Nanobody mutations against a YdhG-like protein

The target was a YdhG-like domain-containing protein from Bifidobacterium crudilactis: MNKAIGREGTPANTDTTGEASIDEYIAAQRTPAQERLRLIRSAFAQALPDAQERISWRMPTYWQGRNIIHFASFQHHIGIYPGDKAVTHFAAQLQEFRTGKGSIVIDDEQDLPLELLTEMAVWCLSAYGK

The starting nanobody, numbered sequentially along its chain, was: QWQLVESGGGLVQAGGSLRLSCTASGRTDSFNVAGWYRQTAGNEREWVAFIIYEDRPNYADSVKGRFTISRDNAKNTVYLQMNSLKPEDTAVYYCARARDLDEPDPEYLYWGQGTPVTVSS

The two are predicted to dock like this:
Amino acid sequence: MNKAIGREGTPANTDTTGEASIDEYIAAQRTPAQERLRLIRSAFAQALPDAQERISWRMPTYWQGRNIIHFASFQHHIGIYPGDKAVTHFAAQLQEFRTGKGSIVIDDEQDLPLELLTEMAVWCLSAYGK
Amino acid sequence: QWQLVESGGGLVQAGGSLRLSCTASGRTDSFNVAGWYRQTAGNEREWVAFIIYEDRPNYADSVKGRFTISRDNAKNTVYLQMNSLKPEDTAVYYCARARDLDEPDPEYLYWGQGTPVTVSS
């Protein structure tokens, strides 16, 4: 029973109700980050007009049949989580940003790459969505 | 096939420390998302911490500053270092893993069997 060993269900009082929203998430962040997060949210919403907004993995998430892309605020940066295939695919366009396996770090002093984020969200939907 | 094996639980006095481990045996794939949840009797499991890739980890407010999640990809193991333990940390702790963030929903998380932690006052 390799996949289901110990499976009991999802946590109740964190994300199981689905009542936490991207609005509430952004309002809870430090004030300088809030406008940058709203710009990213707007870019993703325009890129993914049929996706649902949700909180998944405690991050703002765009969902269309599955989680497509996430973003989150940190003390001194914003993280974008398009997944490892996306980071690999866009590597040439991500040279100015610190990246992890499936994450992109946008420091507070860097301009938001909104056009790239829009392209990336569309790519993620095409690559991951079904 | 594979399974998640948790260890490191037990009885400890308040103020003490424990280190939980969770190893994915029999599998060579990386799990890009790993986390810990806990459950007390009569309650739903609650989130404690998770780490996505090797990025900055995330913690529940109740454990922030006291618990540290980390991972060793070579050993396929995730750790939860629990310091300054309080009686309210008493719970069964469950390891959880997902392949990536694009998994359809938390219902596809892979769970261990749980390891009991008791913190006496």
């Amino acid at each position: 029973m390799n996949k289901a060993i110990g499976r009991e269900g999802t946590p109740a009082n964190t994300d199981t109700t689905g009542e936490a929203s991207i609005d509430e998430y952004i309002a809870a962040q430090r004030t300088p980050a809030q406008e940058r997060l709203r710009l990213i949210r707007s870019a993703f919403a325009q890129a993914l007009p049929d996706a649902q907004e949700r909180i998944s993995w405690r991050m703002p998430t765009y969902w269309q049949g599955r989680n497509i892309i996430h973003f989150a605020s940190f003390q001194h940066h914003i993280g974008i989580y398009p997944g490892d295939k996306a980071v690999t695919h866009f590597a040439a366009q991500l040279q100015e940003f610190r990246t992890g396996k499936g994450s992109i770090v946008i420091d507070d002093e860097q301009d938001l790459p909104l056009e790239l984020l829009t392209e990336m969200a569309v790519w993620c939907l095409s690559a991951y969505g079904k | 096939q594979w399974q998640l094996v948790e260890s490191g639980g037990g009885l400890v006095q308040a103020g003490g420390s424990l280190r939980l481990s969770c190893t994915a045996s029999g599998r060579t794939d990386s799990f890009n998302v790993a986390g810990w949840y806990r459950q007390t009797a009569g309650n739903e499991r609650e989130w404690v911490a998770f780490i996505i890739y090797e990025d900055r980890p995330n913690y529940a407010d109740s454990v922030k500053g006291r618990f540290t999640i980390s991972r060793d990809n070579a050993k396929n193991t995730v750790y939860l270092q629990m310091n300054s333990l309080k009686p309210e940390d008493t719970a069964v702790y469950y390891c959880a893993r997902a392949r990536d963030l694009d998994e359809p929903d938390p219902e596809y998380l892979y769970w261990g069997q749980g390891t009991p932690v008791t913190v006496s006052s």

All structures and binding effects described here were computed rather than measured.

The first mutant combined p.Tyr53Gln in CDR2 with p.Glu103Phe in CDR3. Tyr53 had rested against target Tyr81, Lys101 and Gly102, while the Glu103 backbone hydrogen-bonded to target Asn67. Computed binding fell far below the baseline (the best design so far, here the starting nanobody). The mutant could not be placed reliably on the target, so contacts could not explain the drop.

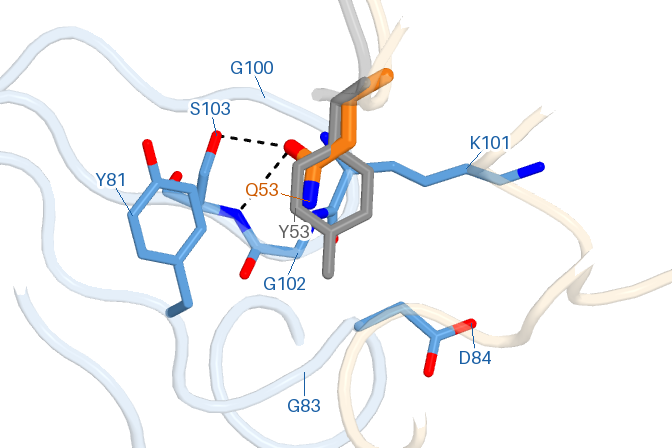
The p.Tyr53Gln site, with the old side chain gray, the new one orange and target residues, including Tyr81, Lys101 and Gly102, blue. Dashes in these pictures mark polar contacts in a single prediction; the text counts only contacts that most of the models share.

In CDR3, p.Leu101Lys replaced a leucine that nestled among target Trp57, Met59, His70 and Tyr81 and bonded to target Asn67 through its backbone. The mutant was predicted to bind worse. No dependable pose emerged, but a charged amine would probably be a poor match for such aromatic, largely nonpolar surroundings.

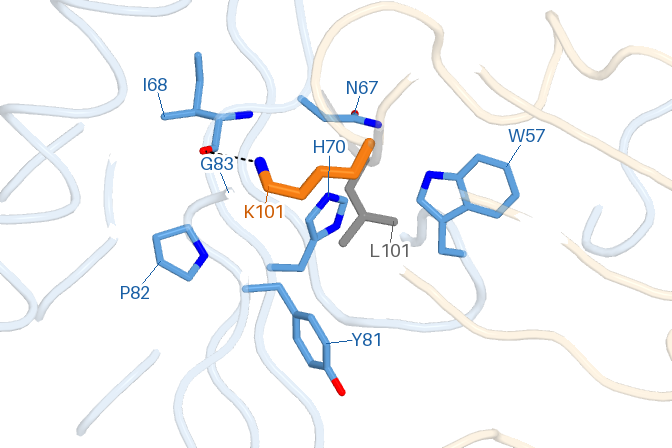
Mutation p.Leu101Lys with target Trp57, Asn67, His70 and Tyr81.

Mutation p.Ser30Thr added a methyl group to a CDR1 residue with no lasting target contact. It was predicted to be tolerated, and the baseline was kept. The pose moved, but threonine found no steady partner either, which likely explained the neutral result.

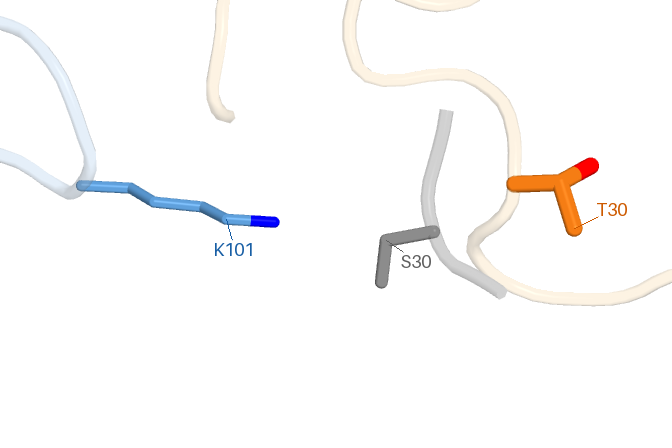
Mutation p.Ser30Thr with target Lys101.

Next came p.Tyr53Ser with p.Glu107Asn. Tyr53 had covered target Tyr81, Lys101 and Gly102, whereas Glu107 in CDR3 only grazed target Thr10. Predicted affinity decreased. Ser53 hardly reached target Tyr81, Gly102 and Ser103, and Asn107 merely brushed target Pro11. Despite new contacts elsewhere, binder Asn32 and Asp55 lost their hydrogen bonds to target Lys101 and Ser103, respectively. Serine may have been too small to replace the ring, though neither mutation was tested alone.

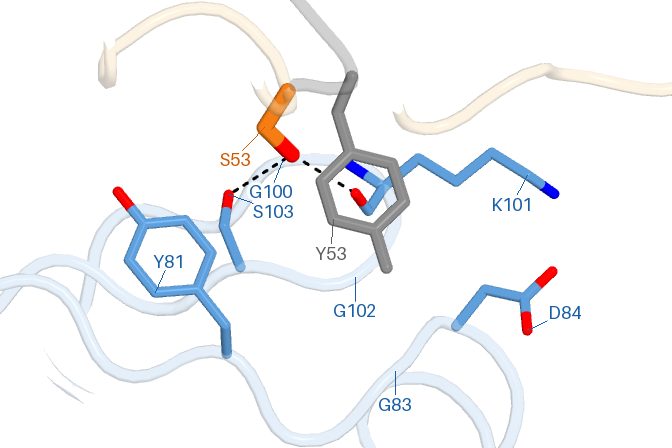
Mutation p.Tyr53Ser with target Tyr81, Lys101, Gly102 and Ser103.

With p.Leu101Asn, a polar amide replaced the leucine lying against target Trp57, Met59, His70 and Tyr81. Computed binding went down. Asn101 hydrogen-bonded to target Arg66 and held target Asn67 backbone to backbone, but the leucine's packing was gone. Together with the lysine result, this suggested that nonpolar contact mattered more here than an added hydrogen bond.

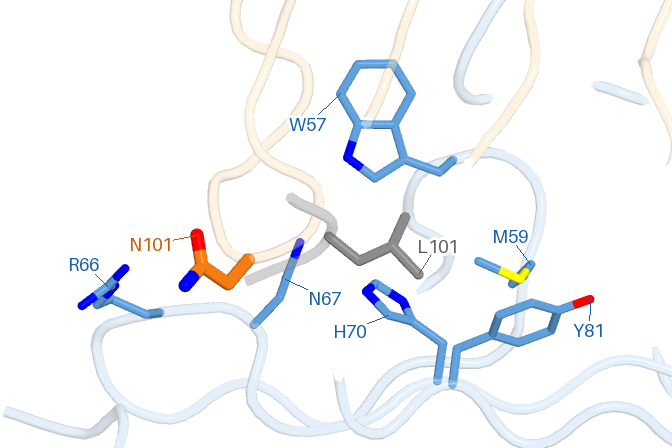
Mutation p.Leu101Asn with target Trp57, Arg66, Asn67 and His70.

At the end of CDR3, p.Tyr110Gln removed a ring that had no consistent contact with the target. Predicted affinity was essentially unchanged, and the mutation was not kept. Glutamine also stayed unengaged, so the ring seemed to contribute little to the interface.

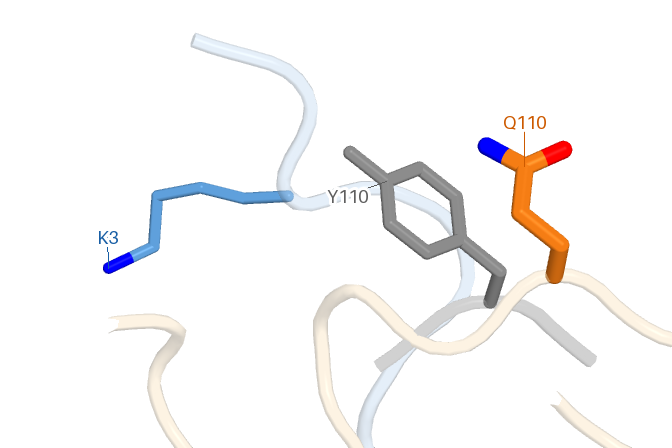
Mutation p.Tyr110Gln with target Lys3.

Another mutant paired p.Glu103Leu with p.Tyr110Asp. Of the old residues, only Glu103 had a steady contact, its backbone bond to target Asn67. The pair was predicted to be damaging. Leu103 settled against target Tyr128, while binder Leu101 came away from target Met59 and Tyr81 and binder Asp55 lost its bond to target Ser103. The new hydrophobic contact may have come at the expense of better ones, but the blame could not be divided between the mutations.

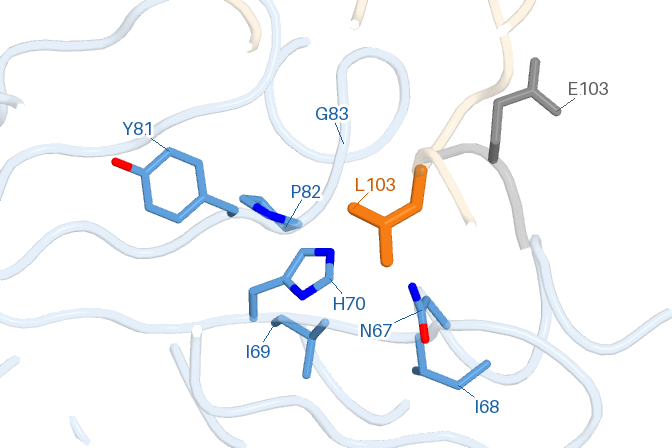
Mutation p.Glu103Leu, with the old binder overlaid on the new pose, and target Asn67, His70 and Tyr81.

Mutations p.Asn32Tyr in CDR1 and p.Ala98Met in CDR3 both added bulk. Asn32 had hydrogen-bonded to target Lys101, and Ala98 had sat against target Trp57. This mutant was predicted to bind worse. Tyr32 bonded to target His70 and Met98 still touched target Trp57, but binder Leu101 moved from target Trp57 and Met59 to target Asn67 and Pro82. The larger side chains may have crowded the leucine out.

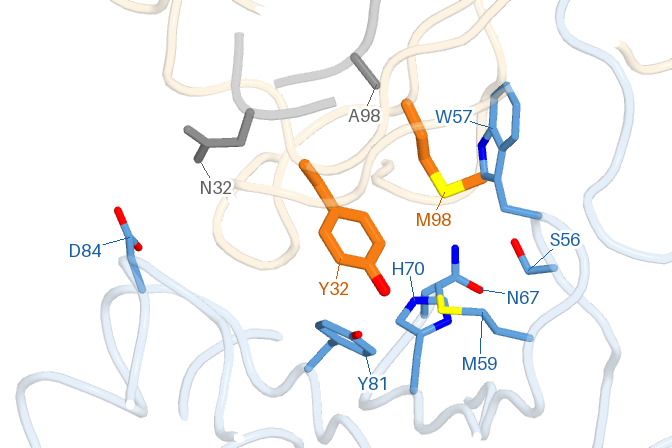
Mutations p.Asn32Tyr and p.Ala98Met with target Trp57, Met59 and His70.

The same p.Asn32Tyr was then combined with p.Pro106Gly in CDR3, changing the partner of target Lys101 and a proline that skimmed target Thr10. Computed binding stayed about level, and the baseline stood. Tyr32 now hydrogen-bonded to target Asp84, and Gly106 lightly touched target Trp57. That cast suspicion on methionine in the previous mutant, without isolating its effect.

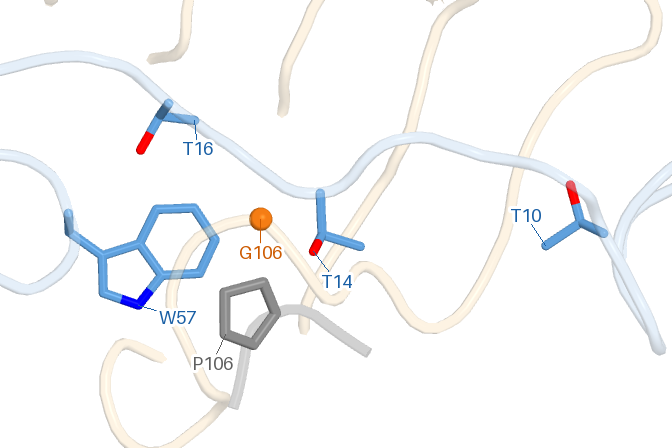
Mutation p.Pro106Gly with target Thr10 and Trp57.

Mutation p.Leu109Arg put a charge in place of a CDR3 leucine that leaned on target Trp57. It was predicted to be tolerated and was not carried forward. Arg109 made only glancing contact with target Gly6 and Thr10, while binder Asp105 gained a hydrogen bond to target Ser56. Perhaps that bond offset the lost packing, or the leucine had mattered little.

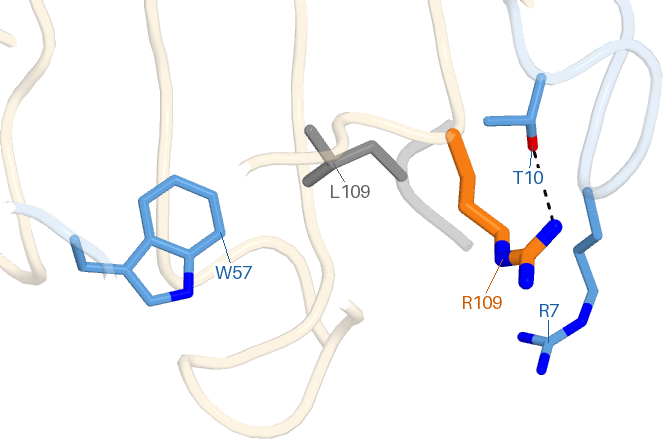
Mutation p.Leu109Arg with target Arg7, Thr10 and Trp57.

In CDR2, p.Arg56Tyr came with p.Pro57Ile. Arg56 had lain against target Phe74, and Pro57 had no stable contact. Predicted affinity increased, and this mutant became the baseline. Tyr56 fitted against target Met59, Phe74 and Tyr81 and hydrogen-bonded to the backbone of target Trp57 and Arg58, whereas Ile57 found no steady partner. A ring with a hydroxyl plausibly suited this nonpolar patch edged by backbone groups, although this mutant alone could not separate the two mutations.

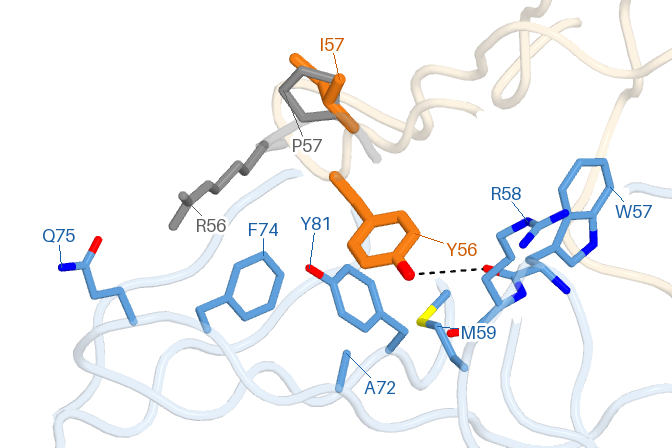
Mutations p.Arg56Tyr and p.Pro57Ile with target Trp57, Arg58, Met59, Phe74 and Tyr81.

On that background, p.Tyr53His shrank the ring that contacted target Tyr81, Lys101 and Gly102. Computed binding went down. His53 retained target Tyr81 and Gly102 but not Lys101. Binder Tyr56 also parted from target Tyr81, and binder Leu101 lost a backbone bond to target Trp57. As the glutamine and serine mutants had hinted, this position appeared to need a large ring to span the target loop.

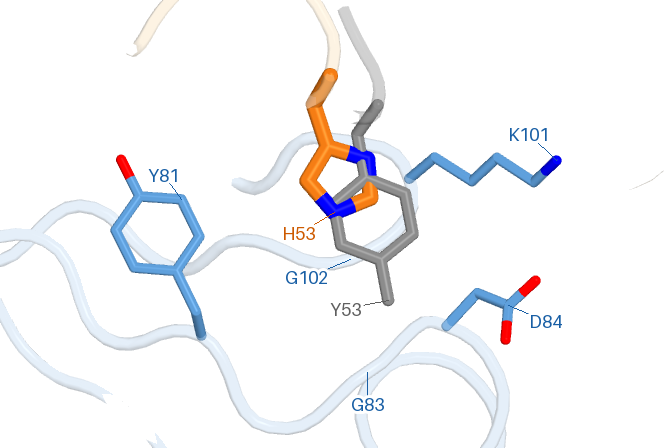
Mutation p.Tyr53His with target Tyr81, Lys101 and Gly102.

Mutation p.Glu103Asp shortened an acidic side chain that, in the current baseline, formed a salt bridge with target Arg54. It was predicted to be advantageous and joined the baseline. Asp103 lacked the salt bridge and only brushed target Trp57 and Asn67, so its contacts did not explain the gain. The shorter side chain might have let CDR3 settle more comfortably.

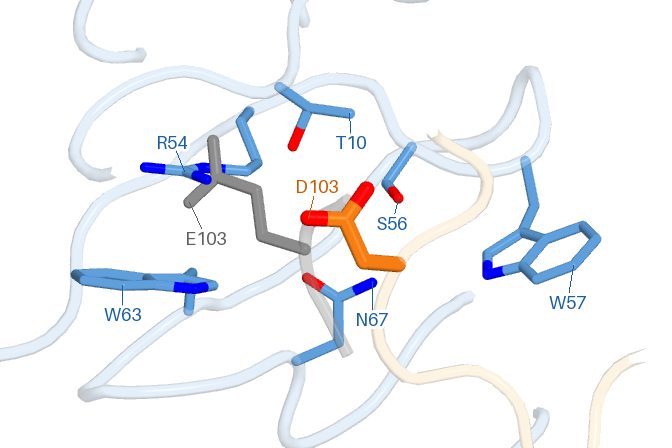
Mutation p.Glu103Asp with target Arg54, Trp57 and Asn67.

With Ile57 and Asp103 in place, p.Tyr56Arg restored the starting residue. Tyr56 had contacted target Met59, Ala72, Phe74 and Tyr81 and bonded to the backbone of target Trp57. Predicted affinity decreased. Arginine reached the same side chains and bonded to the backbone of target Arg58 instead, while binder Leu101 lost its backbone bond to target His70. This isolated a predicted benefit of tyrosine, probably because a rigid, neutral ring matched the patch better than a flexible, charged chain.

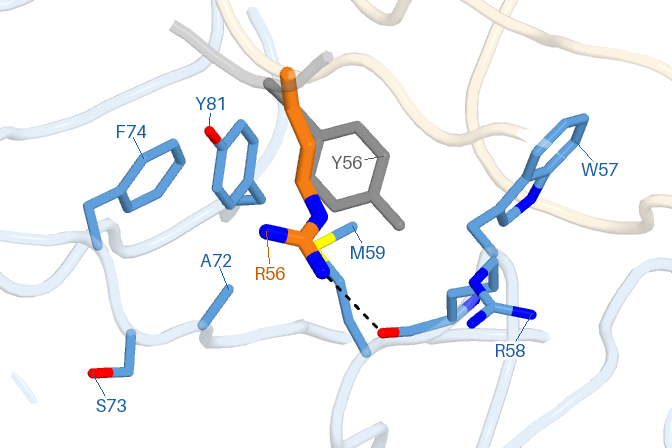
Mutation p.Tyr56Arg with target Met59, Ala72, Phe74 and Tyr81.

A CDR3 mutant combined p.Leu101Pro with p.Asp103Ile. Leu101 had packed against target Trp57 and His70, with its backbone bonded to both and to target Asn67; Asp103 had only faint contacts. The mutant was predicted to bind far worse. Pro101 held no steady contact, Ile103 lay against target Arg66, Asn67 and Tyr128, and binder Ala98 left target Trp57. Proline lacks a backbone NH and restricts loop shape, which could have undone this anchor, though isoleucine may have contributed.

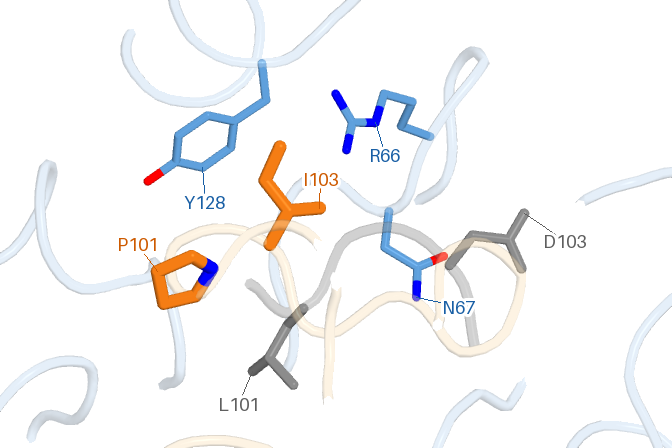
Mutations p.Leu101Pro and p.Asp103Ile, with the old binder overlaid on the new pose, and target Arg66, Asn67 and Tyr128.

Mutation p.Phe50Ile in CDR2 was tried with p.Asp100Glu in CDR3. Phe50 had pressed against target Trp57 and Arg58, and Asp100 had formed a salt bridge with target Arg66. Computed binding dropped steeply. Ile50 kept the same neighbors, but Glu100 lost the bridge and sat near the like-charged target Asp84. Charge repulsion, loss of the flat aromatic face, or both could have been responsible.

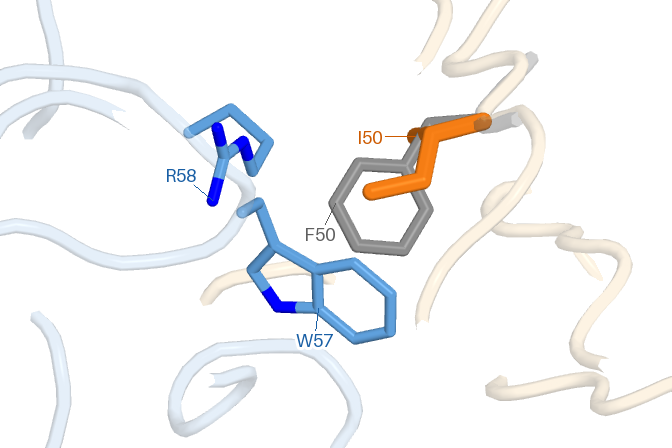
Mutation p.Phe50Ile, with the old binder overlaid on the new pose, and target Trp57 and Arg58.

The best design overall carried p.Arg56Tyr, p.Pro57Ile and p.Glu103Asp. It was predicted to bind far better than the start, and its interface was modelled with moderate confidence. Its sequence was: QWQLVESGGGLVQAGGSLRLSCTASGRTDSFNVAGWYRQTAGNEREWVAFIIYEDYINYADSVKGRFTISRDNAKNTVYLQMNSLKPEDTAVYYCARARDLDDPDPEYLYWGQGTPVTVSS

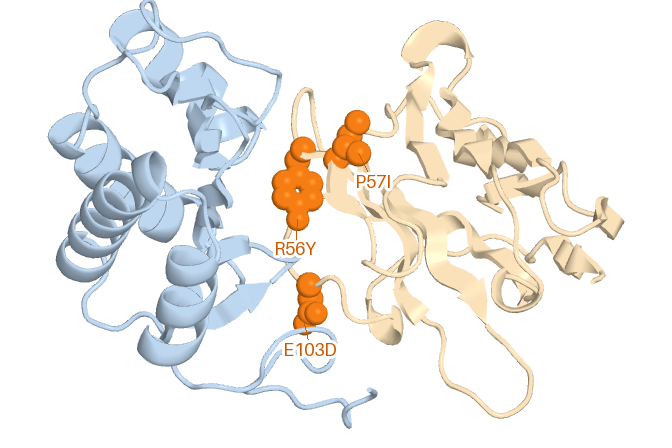
The final complex, with the target pale blue, the binder pale orange and the side chains changed by p.Arg56Tyr, p.Pro57Ile and p.Glu103Asp as orange spheres.

For this target, the predictions favored a binder with tyrosine at 56 against target Met59, Ala72, Phe74 and Tyr81, and another at 53 over the target loop from Lys101 to Ser103. They favored leucine at 101, packed against target Trp57 and His70 with its backbone available for hydrogen bonds, and aspartate over glutamate at 103. Binder Phe50 and Ala98 beside target Trp57, and binder Asp100 opposite target Arg66, looked worth keeping, though that evidence came only from double mutants. Binder positions 30, 109 and 110 each tolerated a substitution. The predictions argued against polar or charged side chains at 101, smaller ones at 53 and arginine at 56 and, less conclusively, against proline at 101 and bulky hydrophobic residues at 103.